# Side-chain changes in a minibinder for a MarR-family regulator

The target is a MarR-family transcriptional regulator from Abiotrophia.

Target sequence: MHQELALKVVVGLVRTSGKLLQFLKSDITHYGLNTTEFGVLELLYSKGEFPVQQIAKKILISSSSTTYTINQLESKGFVVRRVDPKDRRVAYISLSPSGYDLMKDIFPEHAARLDQIFGKLSETELKRLSTLLKKIKFDSIE

Starting binder sequence: PNRIEILAILAALYFRELKLIIKENQLEIFLQYLQSQPSSEDIDAQIAETRRQLAQVAIQMAATRREIDKYERMLQ

Predicted structure:
């Protein structure tokens, strides 16, 4: 019984993750961004300024994809580049005023749409689900 | 197969589907990059290859969905 229920949970988690990813992609593209562009903007919005190399590391994409994405965001006017005065090959990336305003407008709507996905769950059920997900540990399994 | 075996197969199939969704998104983003570049024989060839890979992902997605449906029916 426990093993069968655990496998049902695995199936449900993986299936739901795929549906959530497709929803996120659709929602983000509604704002004229691809998911990598949104990832960079969200990182800069929440954490501030980073060198290009650190952005690639934090959003887990290749350096060439990161450089292209930053160039696209710069051409759209959403990020600004500051060259390190000590090493001209290092560039720091941050939001422009337009990029900040874009994220300020997008974030509440995006959060509201994410909340709607869970509309059939009560606050108590959401709290319980969040707690249960944190109980799943992989660190004792190698 | 028993129910445990069916569920394990479904877990693997849904994981394959998730990987295909991720690959599709990555290919679509790469296609946007290529389409933003000045036209050249190299760029045009990469566009054609990227579109071929997207078509292959679509075929694999449909096949994976059919297998999922098969094993979901076996649980009923």
């Amino acid at each position: 019984m426990h093993q069968e229920l655990a496998l049902k949970v695995v199936v449900g988690l993986v299936r739901t993750s795929g549906k959530l990813l497709q929803f996120l992609k659709s929602d983000i593209t509604h704002y004229g961004l691809n998911t990598t562009e949104f990832g960079v903007l969200e990182l800069l919005y929440s954490k501030g300024e980073f060198p290009v190399q650190q952005i690639a590391k934090k959003i887990l994409i290749s350096s060439s994809s990161t450089t292209y994405t930053i160039n696209q965001l710069e051409s759209k006017g959403f990020v600004v580049r500051r060259v390190d005065p000590k090493d001209r090959r290092v560039a720091y990336i941050s939001l422009s005023p337009s990029g900040y305003d874009l994220m300020k407008d997008i974030f509440p709507e995006h959060a509201a749409r994410l909340d709607q996905i869970f509309g059939k769950l009560s606050e108590t059920e959401l709290k319980r689900l969040s707690t249960l997900l944190k109980k799943i540990k992989f660190d004792s399994i190698e | 197969p028993n129910r445990i075996e069916i569920l394990a197969i479904l877990a693997a199939l849904y994981f394959r589907e998730l990987k295909l969704i991720i690959k599709e998104n990555q290919l679509e983003i790469f296609l946007q990059y290529l389409q933003s570049q000045p036209s050249s024989e190299d760029i045009d060839a990469q566009i054609a290859e990227t579109r071929r890979q997207l078509a292959q992902v679509a075929i694999q997605m449909a096949a994976t969905r059919r297998e999922i449906d098969k094993y979901e029916r076996m649980l009923q």

All structures and binding effects described here come from computation, not measurement.

## Aspartate in place of Glu72

The starting design is the first template. This variant has aspartate in place of Glu72, a residue of the binder's second helix that only grazes target Arg15. The calculation shows no clear preference, so the template stays. Asp72 makes no steady target contact, suggesting that the position contributes little.

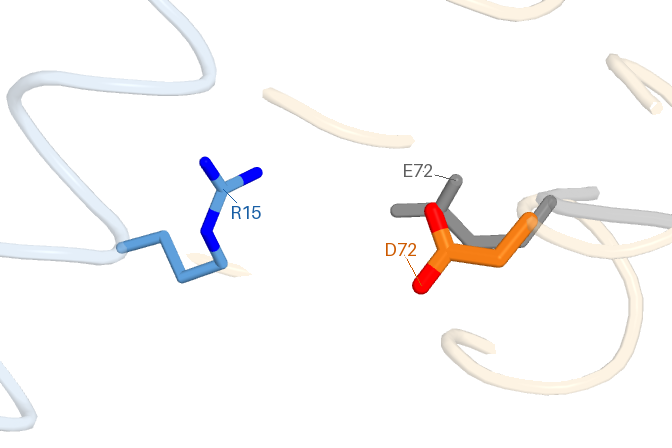
Aspartate in place of Glu72 near target Arg15, with the old side chain gray, the new one orange and the target residue blue. Each close-up shows one of several predicted models, with close polar atoms joined by dashes; the text follows the consensus of the predictions, so the two can differ.

## Aspartate in place of Asn25

Asn25, on the binder's first helix, hydrogen-bonds to target Thr35. With aspartate in its place, the design is predicted to bind better and becomes the template. Asp25 keeps the hydrogen bond and also rests against target Lys25 and Thr35. The likely advantage is a negative charge beside the lysine, gained with almost no change in size.

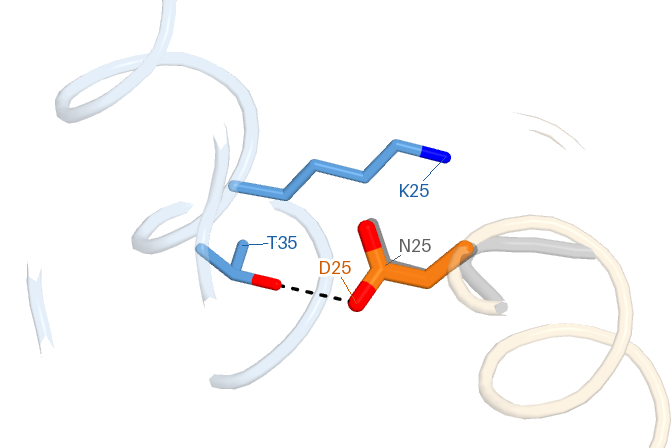
Aspartate in place of Asn25, with target Lys25 and Thr35.

## Lysine in place of Arg3

At the start of the first helix, lysine takes the place of Arg3, which forms a salt bridge with target Glu4 and lies near the like charge of target Lys8. Predicted binding is essentially unchanged, and arginine is retained. Lys3 reproduces both the attraction and the repulsion, which probably explains the tie.

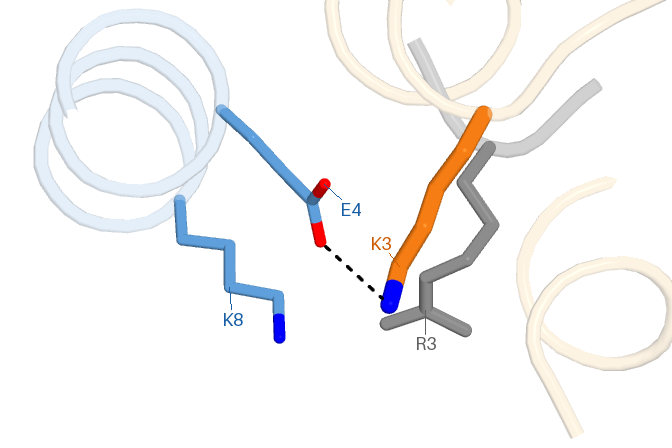
Lysine in place of Arg3, with target Glu4 and Lys8.

## Histidine in place of Ile29

Further along the first helix, Ile29 lies against Asn34 in a target loop. Histidine in its place is disfavored by the calculation and is not kept. His29 hydrogen-bonds to target Asn34 and Thr69 and touches Tyr68, so the added contacts do not explain the result. A ring may suit this site less well than a branched aliphatic side chain.

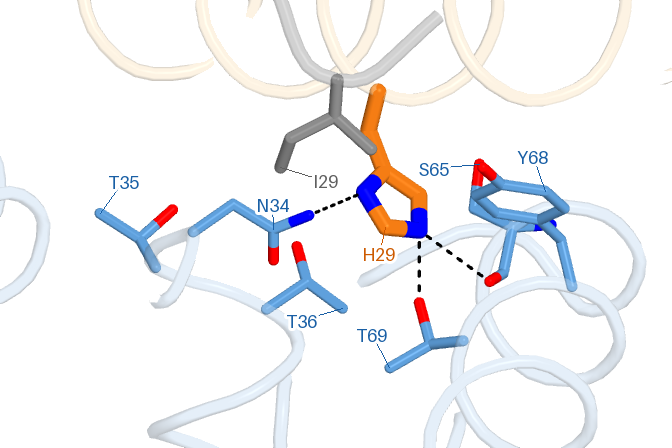
Histidine in place of Ile29, with target residues including Asn34, Tyr68 and Thr69.

## Asparagine in place of Glu28

This variant carries asparagine in place of Glu28, a first-helix residue salt-bridged to target Lys25. It is predicted to bind far worse and is set aside. The shorter, neutral Asn28 has no lasting target contact, and binder Ile29 loses its contact with target Asn34. Loss of the charge pair is the likely cause, and new packing of binder Gln32 and Ser36 against target Tyr68 does not compensate.

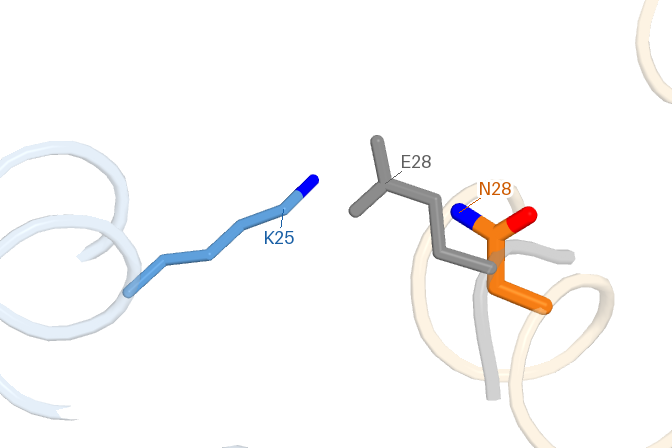
Asparagine in place of Glu28, with target Lys25.

## Serine in place of Arg3

Here serine stands in place of Arg3, the binder's salt-bridge partner for target Glu4. The change is computed to be neutral, leaving the template as it is. Ser3 hydrogen-bonds to Glu4 and puts no positive charge near target Lys8. The lost attraction and relieved repulsion may cancel, or both may be minor.

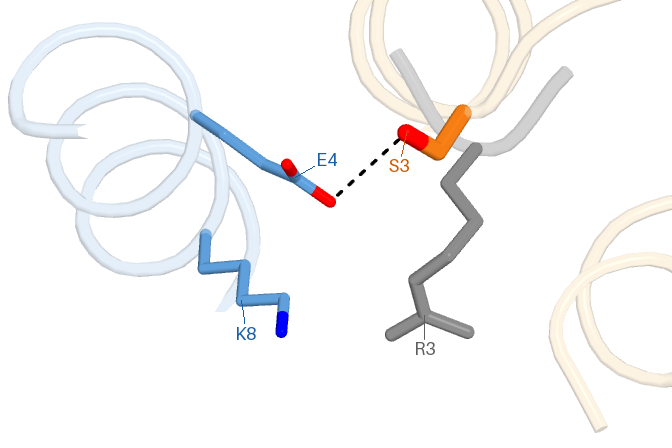
Serine in place of Arg3, with target Glu4 and Lys8.

## Methionine in place of Ala8

Ala8 sits on the binder's first helix without any steady target contact. Methionine in its place is predicted to impair binding, so alanine stays. Met8 reaches target Leu7, a hydrophobic contact that does not account for the outcome. Accommodating the long, flexible side chain may cost more than the contact returns.

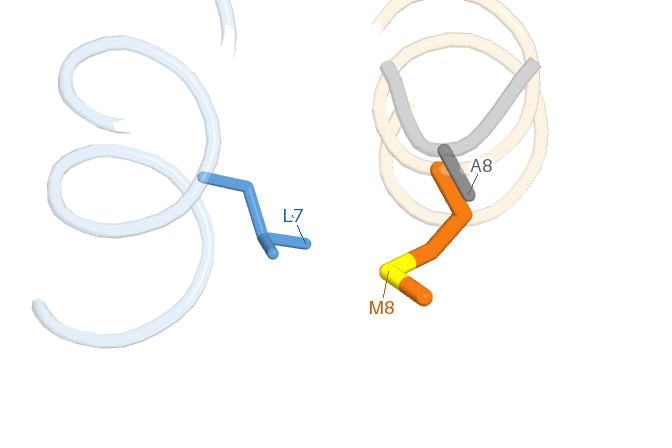
Methionine in place of Ala8, with target Leu7.

## Tyrosine in place of Ile29

Tyrosine is put in place of Ile29, the binder's neighbor of target Asn34. The change is computed to be unfavorable and is dropped. Tyr29 contacts target Asn34 and Tyr68, while packing against target Leu21 shifts from binder Ile22 to Ile21. As with histidine, a ring here may disturb the seating of the helix.

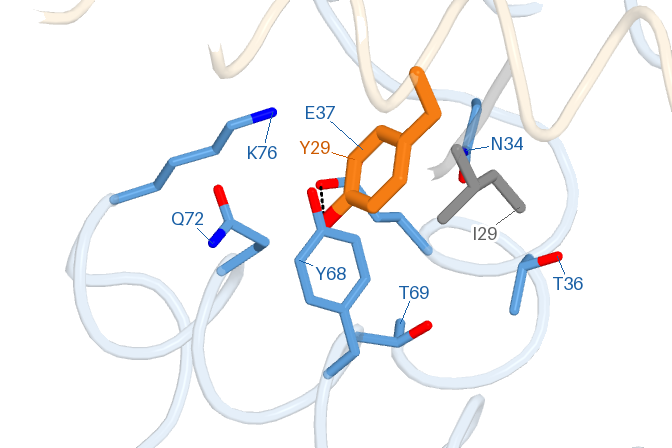
Tyrosine in place of Ile29, with target residues including Asn34 and Tyr68.

## Tryptophan in place of Glu24

Binder Glu24, a helical turn from Glu28, also forms a salt bridge with target Lys25. The calculation strongly disfavors tryptophan in its place, and the template is unchanged. Trp24 only brushes the lysine. The large neutral ring apparently offers nothing to replace the lost charge pair.

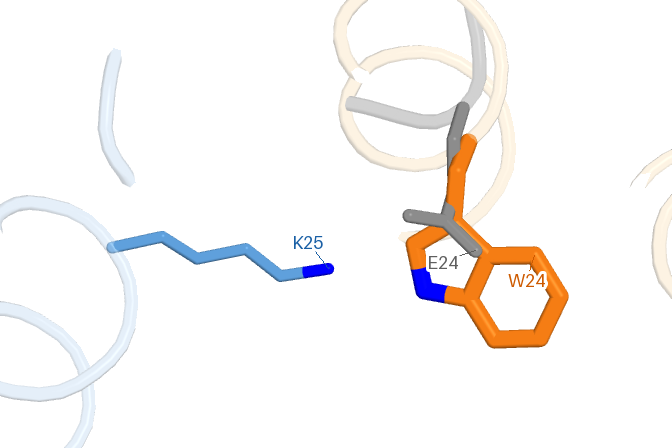
Tryptophan in place of Glu24, with target Lys25.

## Tyrosine in place of Asp25

This variant has tyrosine in place of Asp25, which lies against target Lys25 and hydrogen-bonds to target Thr35. It is predicted to bind far worse, so aspartate remains. The modelled complex is too uncertain for new contacts to be assigned. A site that accepts asparagine and prefers aspartate plausibly lacks room for a bulky ring.

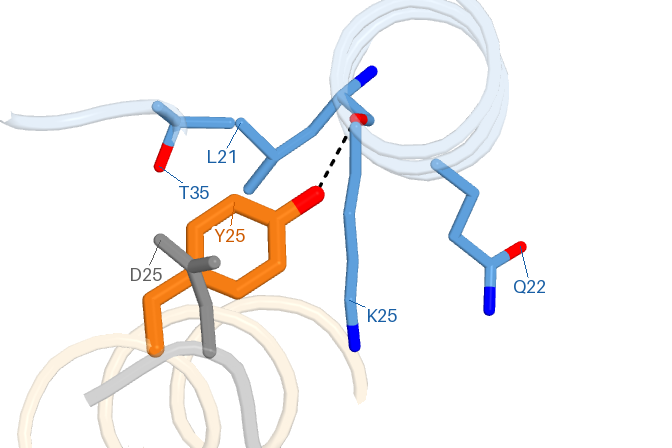
Tyrosine in place of Asp25, with target Leu21, Gln22, Lys25 and Thr35.

## Glutamate in place of Arg3

Glutamate in place of Arg3 reverses the charge of a binder residue attracted to target Glu4 and repelled by target Lys8. The calculation neither favors nor disfavors it, and Arg3 stays. Glu3 forms a salt bridge with Lys8 but now sits near the like charge of Glu4. With both signs presented by the target, neither charge seems to hold an advantage.

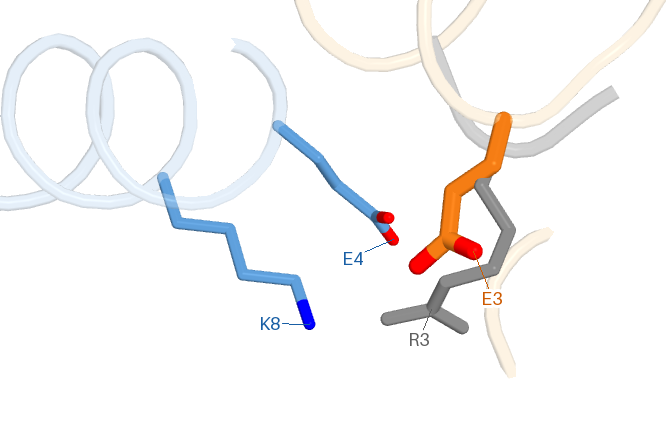
Glutamate in place of Arg3, with target Glu4 and Lys8.

## Alanine in place of Leu18

Midway along the first helix, binder Leu18 rests on target Val14. Alanine in its place is computed to be highly unfavorable and is not adopted. No reliable binding arrangement emerges, so contacts cannot be compared. Shortening the side chain probably removes hydrophobic packing that anchors the middle of the interface.

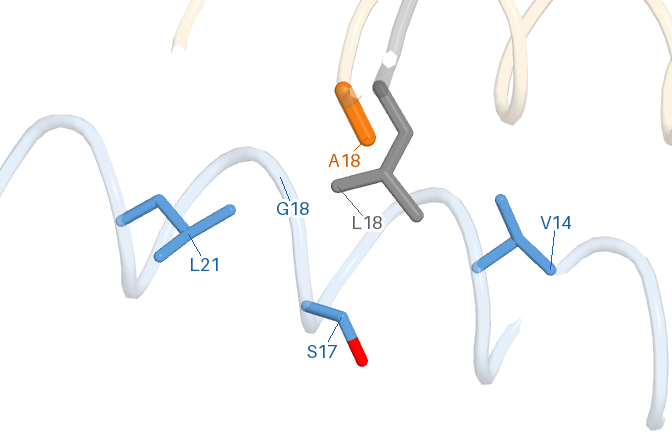
Alanine in place of Leu18, with target Val14, Ser17, Gly18 and Leu21.

## Tryptophan in place of Ile29

Tryptophan in place of Ile29 enlarges the binder side chain that meets target Asn34. The variant is predicted to bind worse, and isoleucine is kept. Trp29 touches target Asn34 and Tyr68, as histidine and tyrosine do. Their shared outcome suggests that aromatic rings fit this position poorly even when they reach more of the target.

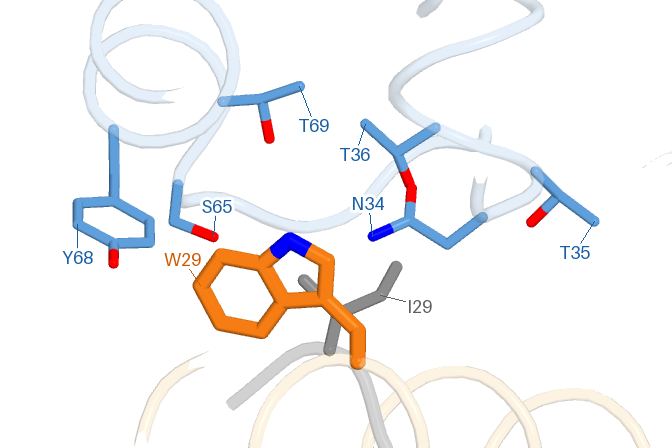
Tryptophan in place of Ile29, with target residues including Asn34 and Tyr68.

## Lysine in place of Ile4

Near the binder's N-terminus, Ile4 lies against target Gln3, Glu4 and Leu7. Lysine in its place is favored by the calculation and joins Asp25 in the template. Lys4 preserves that packing and adds a hydrogen bond to Gln3. Its hydrocarbon stem probably substitutes for isoleucine, while its amino group suits the polar surroundings. The backbone hydrogen bond between binder Tyr33 and target Tyr68 disappears, as it does in several neutral and unfavorable variants, so it seems not to be decisive.

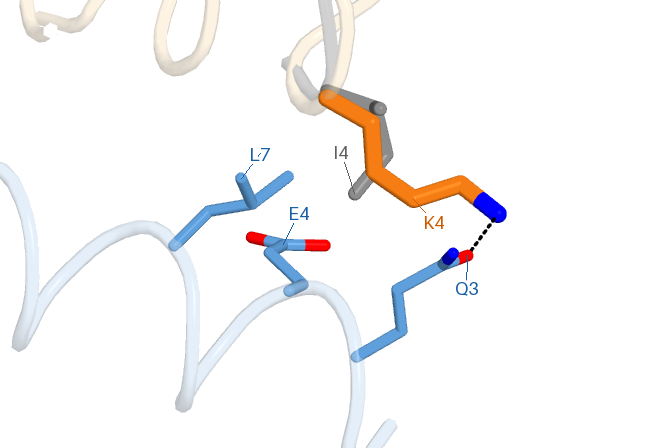
Lysine in place of Ile4, with target Gln3, Glu4 and Leu7.

## Glutamate in place of Gln26 and Gln32

This variant has glutamate in place of both Gln26 and Gln32 on the first helix. Gln26 has no steady target contact, whereas Gln32 hydrogen-bonds to target Asn34. Together the changes leave predicted binding about the same, and neither is carried forward. Glu26 remains unengaged, and Glu32 keeps the hydrogen bond but lies near the like charge of target Glu37. Neither new charge finds a positive partner on the target, which may explain the lack of gain.

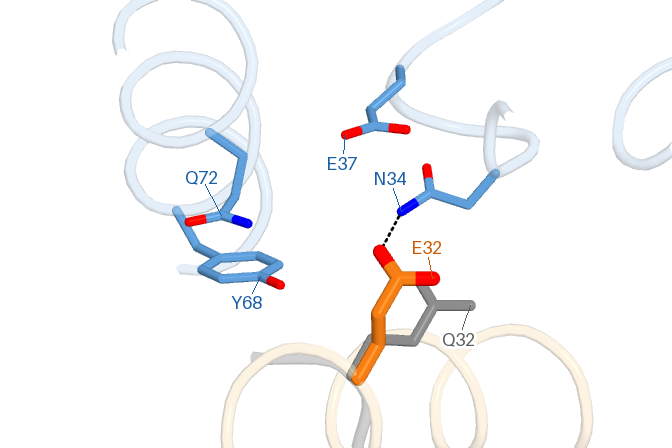
Glutamate in place of Gln32, with target Asn34, Glu37, Tyr68 and Gln72.

## Tyrosine in place of Leu7 and valine in place of Phe15

On the first helix, tyrosine takes the place of binder Leu7, which contacts target Leu7 and Lys8, and valine that of Phe15, which only skims target Val14. The pair is predicted to improve binding, and both enter the template. Tyr7 keeps the leucine's contacts and extends to target Glu4, while Val15 settles against Val14. Binder Arg3 is no longer close to target Lys8, and binder Leu18 loses contact with target Leu21. Broader coverage by tyrosine or a closer fit by valine could be responsible, but neither change is tested alone.

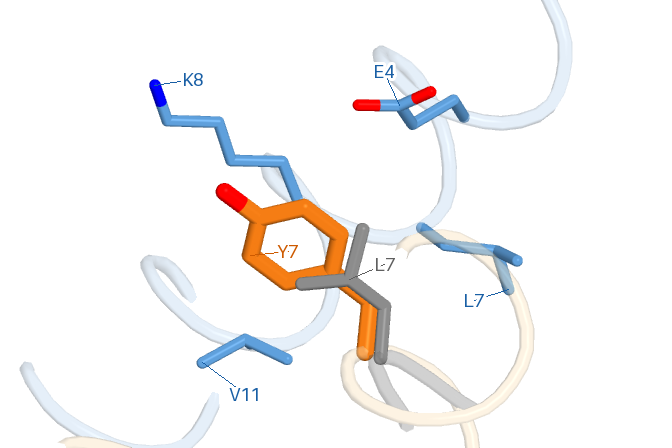
Tyrosine in place of binder Leu7, with target Glu4, Leu7, Lys8 and Val11.

## Lys4, Tyr7, Val15 and Asp25 combined

The best design carries lysine in place of Ile4, tyrosine in place of Leu7, valine in place of Phe15 and aspartate in place of Asn25. It is predicted to bind far better than the starting design, and its interface is modelled with confidence.

Final binder sequence: PNRKEIYAILAALYVRELKLIIKEDQLEIFLQYLQSQPSSEDIDAQIAETRRQLAQVAIQMAATRREIDKYERMLQ

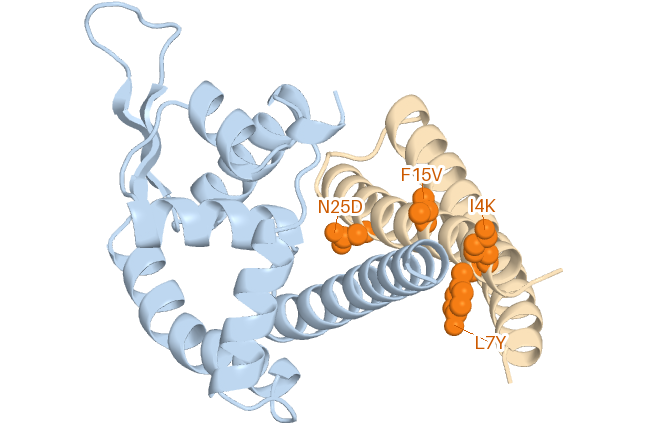
The final complex, with the target pale blue, the binder pale orange and the side chains that differ from the start as orange spheres.

The predictions favor a binder helix with a hydrophobic middle and more polar flanks. In the middle, binder Leu10, Tyr14, Val15, Leu18, Ile21 and Ile22 cover the target helix from Val11 to Gln22, and position 18 appears to need more bulk than alanine provides. Toward the N-terminus, they favor side chains that combine a packing surface with a polar tip: Lys4, and Tyr7 as tested together with Val15. Binder position 3 tolerates positive, negative and small neutral residues alike.

Around target Lys25, the calculation favors an acidic cluster of binder Glu24, Asp25 and Glu28, with the short aspartate also hydrogen-bonding to target Thr35. Beside target Asn34, it prefers isoleucine at binder position 29 to every ring tried. The predictions argue against giving up the negative charge at binder position 24 or 28, placing aromatic residues at 25 or 29, and extending Ala8 to methionine. Added contacts alone are a poor guide to predicted binding at this site.